Fitting a nanobody to a DUF4358 protein

The surface this nanobody covers is a patchwork of loops and short stretches of helix on a DUF4358 domain-containing protein from Oscillospiraceae. It includes a methionine-rich patch, a loop running through isoleucine, serine and alanine, and a neighboring tryptophan and tyrosine. Every structure and every binding outcome here is a computational prediction, not a measurement.

The target sequence: MEDAASSGEEDIMMMNLEGDMLEGSYPGLADVATKQLIAKAPMISAVVNEIVLAECGTEEDAATAASILQDRVDAQAEGGAWYPESMETWSNAQVVQNGTYVAMIATADHQEEIAEQFNALFA

The starting nanobody: DVQLVESGGGSVQAGGSLRLSCAASGRTISNAEMAWFRQAPGKEREFVVAIVVSSGTTSYADSVKGRFTISVDNAKDTVYLQMNSLKPEDTAVYYCAARYLDLRLGIFLDYWGLGTQVTVSS

Predicted structure:
């Protein structure tokens, strides 16, 4: 998942969202994504390439995590992103849940490919 | 604690030109995304143009492409908007904005100027 997202990008620095950084963009996510959590975002807002992969303890916690991820998507699409192209990319972002696993994929390129790769892990 | 001060606004006839300046203080603009937005009376604030200062990458709204040019002077922490071929539809308050990544919080912090009026008469 991470490799596919990185392969299509320019030389944009990516950051891992952890601790306070994660809480700033995804309030409450760490409280429900307790088994595994990877969140990556670009270091500049002109590029939309943000990916979250989470494993929760229960399907109920995973549903909560999906709602938190969707809130981020909605906020960015509704004006949080400055750039018109960025708002469009965020509006096409996908939040997918399979059992206790959840992913959010907001990328300008390879959006559907990455979502298919995530879903294929559970097929 | 970042302050942005716009200047250079005024009145001009259609077809004319104006150059806006935005002087930043409190923090260097070298790591910022800098932008111009505008707001006409009774309308929502709209994106005009932005630049990623470190790379020089620019993004223009379709309505201003080919007429407006953004530029920066890093030594002076100043951003400019050259506006050519002005139309009555360009009449608005123009706001300078700066966006910085706060690495401690993992969020972008936005700062806004108070704006400068541009009036284009037919």

Residues are numbered sequentially along each chain, without an antibody numbering scheme. At the start, the binder's Glu33 in CDR1 hydrogen bonds to the target's Ser45, Ala46 and Tyr83. Framework residues Phe37 and Phe47 meet the target's Trp82 and Tyr83, respectively, while CDR3 stretches from Trp82 to the methionines. A script picks the substitutions, and each mutant is built on and compared with the best design so far, which we call the template.

Computational scoring of E33S/A98V/G106W/F108N places it far below the template. No reliable bound structure emerges, so only the old contacts can guide us. Serine is probably too short to keep the hydrogen bonds of the binder's Glu33, and asparagine lacks the ring that Phe108 lays against the target's Met43, Ile44 and Ser45. Positions 98 and 106 in CDR3, previously in only light contact, both gain bulk. Any of these could contribute.

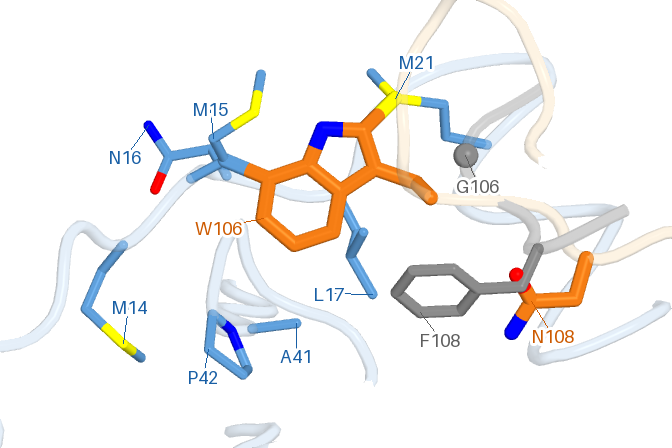
G106W and F108N near the target's Met15, Met21 and Pro42, with old side chains in gray, new ones in orange and target residues in blue. Here and below, any dashes link polar atoms that lie close in one sampled model; the text follows the consensus of the predictions, so the two can differ.

Within the binder's CDR3, L105Y increases predicted affinity. Leucine only grazes the target's Asp20, Met21 and Gly24, whereas tyrosine settles against Asp20. A longer, flat side chain with a polar tip plausibly suits this acidic spot on a helix. The mutant becomes the template.

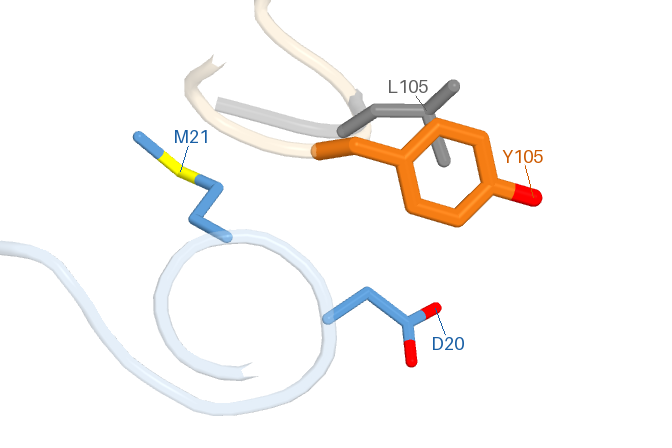
L105Y beside the target's Asp20 and Met21.

Against the template, L101Y/L103M/F108H likely wins on binding. All three positions are in CDR3. Tyr101 keeps leucine's contacts with the target's Met15 and Met43 and adds Met21, while Met103 turns a glancing approach into firm contact with Met15 and Met43. His108 gives up some of phenylalanine's nonpolar contact but stays against Ser45 and hydrogen bonds to the Met43 backbone. The binder's Glu33 also draws against Tyr83. Flexible methionines fit well around aromatic rings, which may be part of the gain, but credit belongs to the group, and all three carry forward.

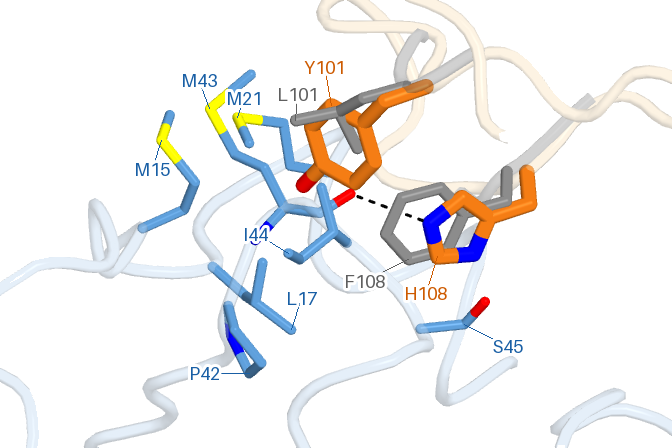
L101Y and F108H with the target's Met15, Met21, Met43, Ile44 and Ser45.

Against the target, the S55F form is predicted to perform on a par with the template. Serine at this CDR2 position has no lasting partner, while phenylalanine reaches the target's Ile12 and Ile44. The pairing is chemically sensible, and the contacts do not explain why it brings no clear gain. The template keeps Ser55.

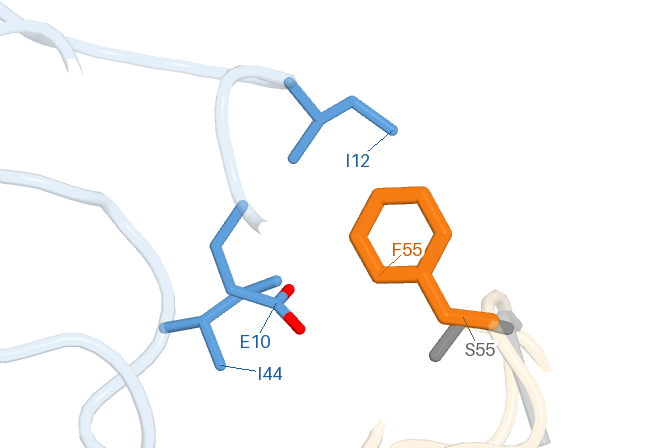
S55F near the target's Ile12 and Ile44.

If V52I/R99L/I107Y is introduced, the predicted verdict is severe impairment. The complex can no longer be modelled with confidence. In the template, Val52 in CDR2 rests against the target's Ile44 and Ile107 in CDR3 against Gly24, so larger replacements might crowd either site. Arg99, also in CDR3, hydrogen bonds to the target's Ser45 and Gly80 backbone while lying along Trp82, and leucine cannot supply those bonds. This mutant does not separate the possibilities.

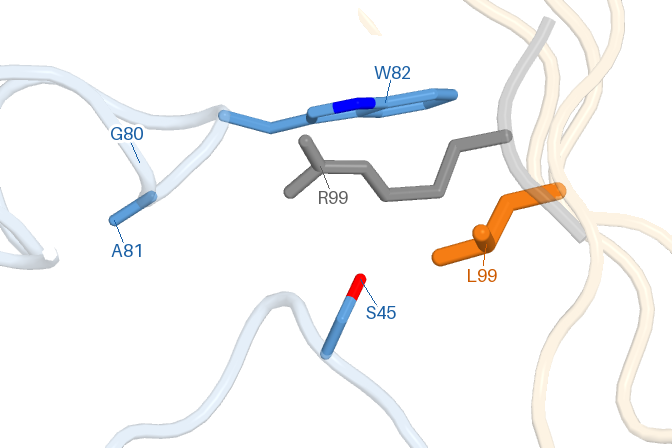
R99L with the target's Ser45, Gly80 and Trp82.

Predicted affinity for the D110E variant goes down sharply. Both acids at this CDR3 position lie against the target's Trp82, but the binder's Tyr101 loses its contact with Met21. The charge is unchanged, so the extra methylene may be nudging the loop out of position, although the contacts only partly account for so large a drop.

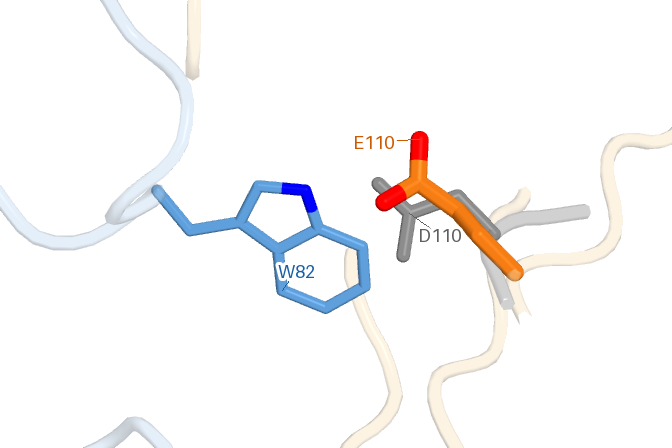
D110E beside the target's Trp82.

Scoring puts S59H about level with the template in predicted binding. Serine at this CDR2 position already contacts the target's Tyr83, and histidine keeps that contact while adding Ala46. There appears to be room for a ring, but filling it is not enough, and the template stays as it is.

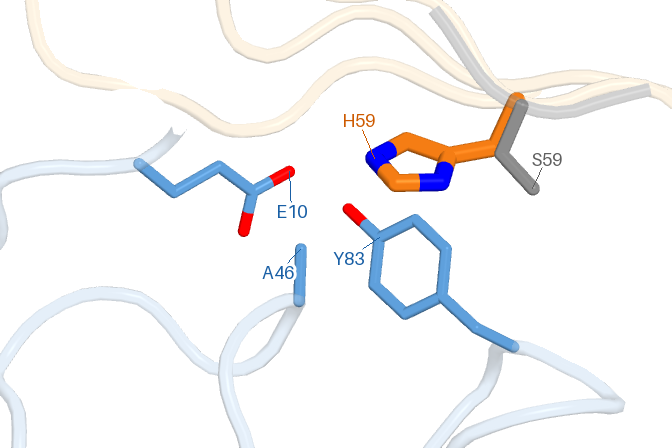
S59H near the target's Ala46 and Tyr83.

On its own, R99L greatly decreases the binder's predicted affinity. Again there is no trustworthy bound structure, which shows that this substitution could have sunk the earlier triple mutant unaided. Arginine can lie along the target's Trp82 while donating hydrogen bonds to Ser45 and Gly80, linking separate loops. Leucine offers only a short nonpolar surface, and losing that link is the likely cost.

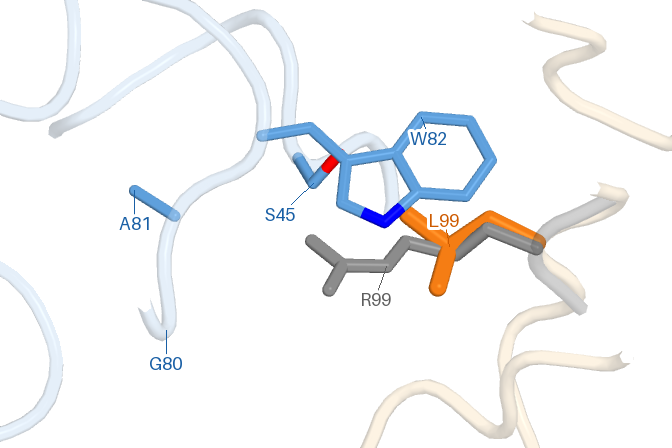
R99L among the target's Ser45, Gly80, Ala81 and Trp82.

Against the template, Y101I likely loses on binding by a wide margin. The binder's Tyr101 nestles among the target's Met15, Met21 and Met43, and with isoleucine the binder finds no dependable placement. A ring is not strictly required, since the starting design docks with leucine here. Isoleucine branches right next to the backbone, so it may both fill the site poorly and disturb the shape of CDR3.

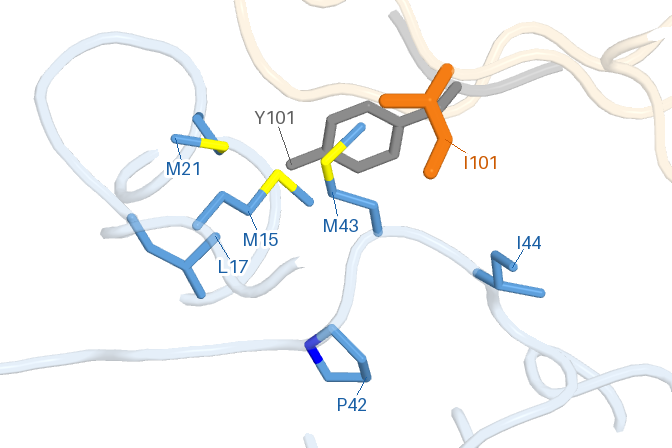
Y101I with the target's Met15, Met21 and Met43.

The A98L/Y101L/Y105R/I107L form is expected to perform far worse than the template. Its binding geometry is too uncertain to read. These CDR3 substitutions remove the tyrosines that meet the target's methionines and Asp20, add bulk near Trp82 and reshape the side chain against Gly24. Arginine might look like a natural partner for Asp20, but any such attraction fails to rescue this combination.

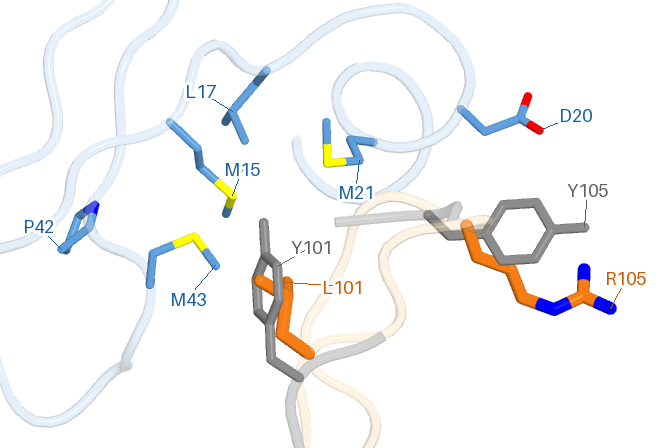
Y101L and Y105R near the target's Met15, Asp20, Met21 and Met43.

With I51E/S55F/S59H/R104K, the computed verdict for binding is improvement. Phe55 and His59 make the contacts they made singly, but now CDR2 also engages the target's Glu9. Phe55 leans against it, and both His59 and the binder's unchanged Thr57 hydrogen bond to it. That apparently outweighs the loss of Glu33's bond to the Ser45 side chain and of His108's contact with Ser45.

Position 51 in CDR2 has no stable target contact before or after, and Lys104 in CDR3 only skims Asp20 and Met21, as arginine did. Since S55F and S59H were each about neutral alone, they may cooperate, or the other substitutions may help indirectly. All four enter the template.

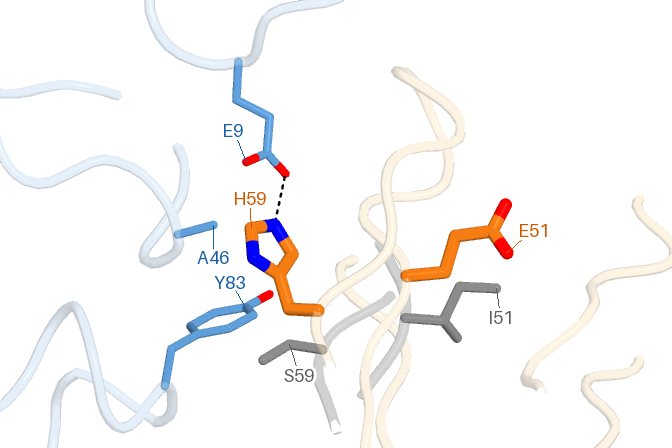
S59H and I51E, shown with the target's Glu9, Ala46 and Tyr83.

For the F55E/Y105N/H108G variant, predicted affinity falls steeply. No convincing complex forms. Glutamate in place of the binder's Phe55 would bring negative charge toward the target's Glu9 and strip the nonpolar cover from Ile12 and Ile44. In CDR3, asparagine shortens the side chain that meets Asp20, and glycine removes the one bonded to the Met43 backbone. Their separate costs are unknown.

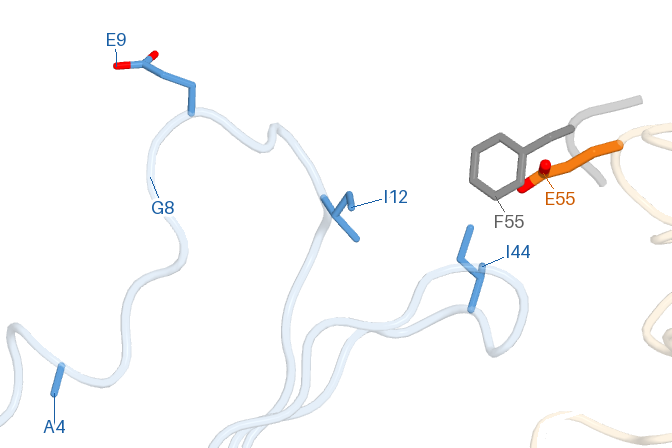
F55E near the target's Glu9, Ile12 and Ile44.

Computational scoring of V52A/T57I/L109I places it below the template. In CDR2, Ala52 only brushes the target's Ile44, where valine sat snugly. Ile57 lacks threonine's hydroxyl and trades the hydrogen bond to Glu9 for faint contacts with Ile44, Ala46 and Val47. The binder's Phe55 and His59 lose Glu9 too, and His59 leaves Ala46. Position 109 in CDR3 has no regular partner either way, so the loosened CDR2 is the likelier cause.

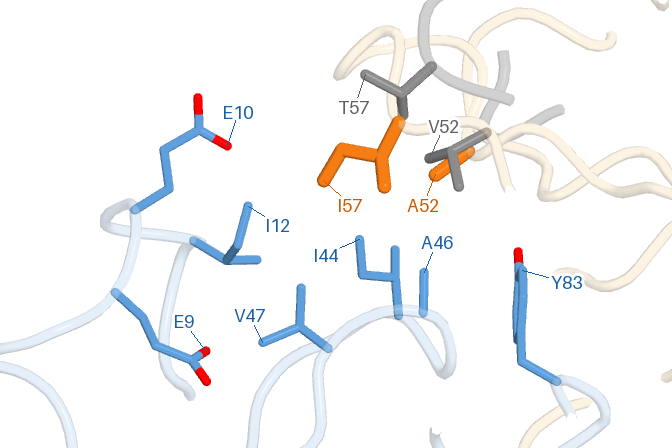
T57I and V52A with the target's Glu9, Ile44, Ala46 and Val47.

Within the current template, D110E decreases predicted affinity, though less drastically than before. This time glutamate hydrogen bonds to the target's Trp82, where aspartate simply rests against it, and the binder's Glu33 regains its bond to the Ser45 side chain. Those contacts do not explain the decline. Extra hydrogen bonds need not mean a better design, and the shorter acid is favored in both backgrounds.

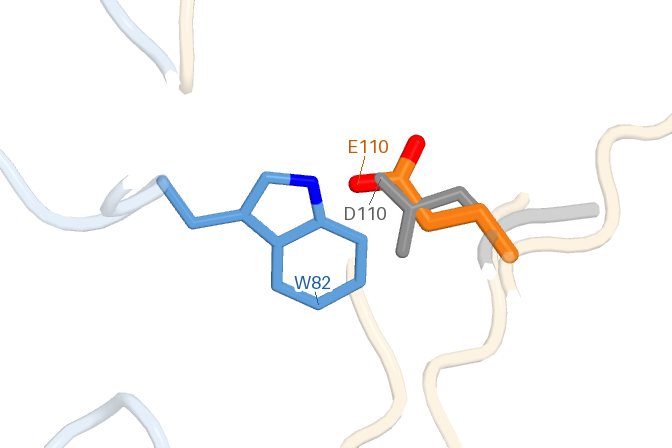
D110E next to the target's Trp82.

Against the template, A98L/Y101M/H108Y likely loses heavily on binding. In CDR3, Met101 retains only the target's Met15, letting go of Met21 and Met43. Tyr108 exchanges histidine's bond to the Met43 backbone for one to the Ser45 backbone and sits against Ile44 and Ser45. Leu98 remains marginal to Trp82. Although the binder's Glu33 recovers its Ser45 side-chain bond, Tyr105 slips off Asp20. The pattern suggests that CDR3 has lost much of its hold on the methionine patch.

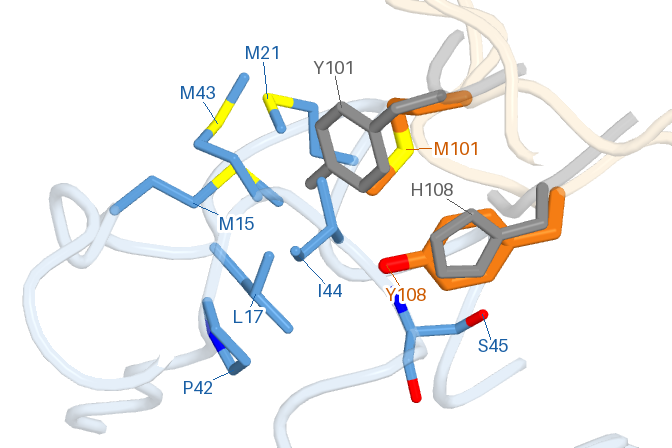
H108Y and Y101M with the target's Met15, Met21, Met43, Ile44 and Ser45.

Against the target, E33N/M103F/K104H/G106D is predicted to perform far worse than the template. The models settle on no credible arrangement. Asparagine shortens and neutralizes the binder's Glu33, which bonds to the target's Tyr83 and the backbone of Ser45 and Ala46. In CDR3, a rigid ring replaces Met103 against Met15, histidine replaces the peripheral Lys104, and aspartate adds charge where the Gly106 backbone bonds to Ser25. No single culprit can be picked out.

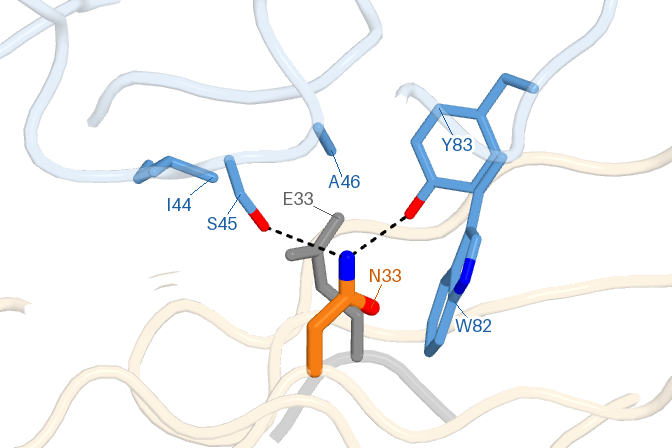
E33N with the target's Ile44, Ser45, Ala46 and Tyr83.

The best design overall combines L105Y, L101Y/L103M/F108H and I51E/S55F/S59H/R104K. It is predicted to bind far better than the starting nanobody, with moderate confidence in the modelled interface.

Its sequence: DVQLVESGGGSVQAGGSLRLSCAASGRTISNAEMAWFRQAPGKEREFVVAEVVSFGTTHYADSVKGRFTISVDNAKDTVYLQMNSLKPEDTAVYYCAARYYDMKYGIHLDYWGLGTQVTVSS

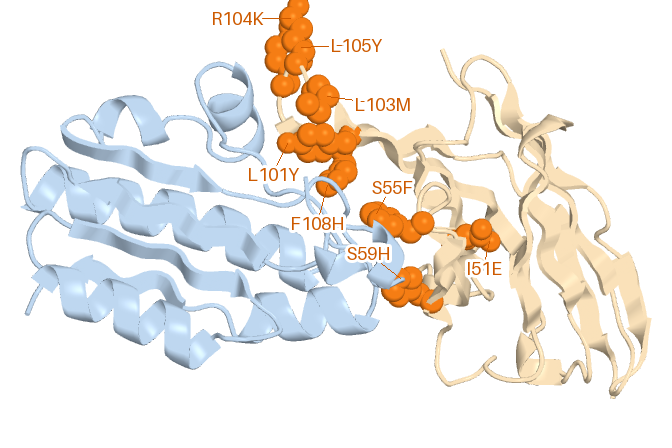
The final complex, with the target in pale blue, the binder in pale orange and side chains that differ from the start as orange spheres.

The predictions favor a binder that surrounds the target's Trp82 and Tyr83 with nonpolar residues such as Ala35, Phe37, Phe47, Ala50 and Ala97, and that offers hydrogen bonds to the loops nearby. Single substitutions give the clearest support for arginine at binder position 99, aspartate at 110, tyrosine at 101 among the methionines and tyrosine at 105 against the target's Asp20.

Evidence from combinations is less direct. It favors keeping the binder's Glu33 and a small Gly106, with a flexible Met103 against the target's Met15 and His108 bonding to the Met43 backbone. In CDR2, it favors Val52 and Phe55 over the target's isoleucines, with Thr57 and His59 as hydrogen bond partners for Glu9.

The changes to avoid, by these predictions, are leucine at binder position 99, isoleucine at 101, the longer acid at 110, and combinations that remove Glu33, thin out the rings of CDR3 or break CDR2's contact with the target's Glu9.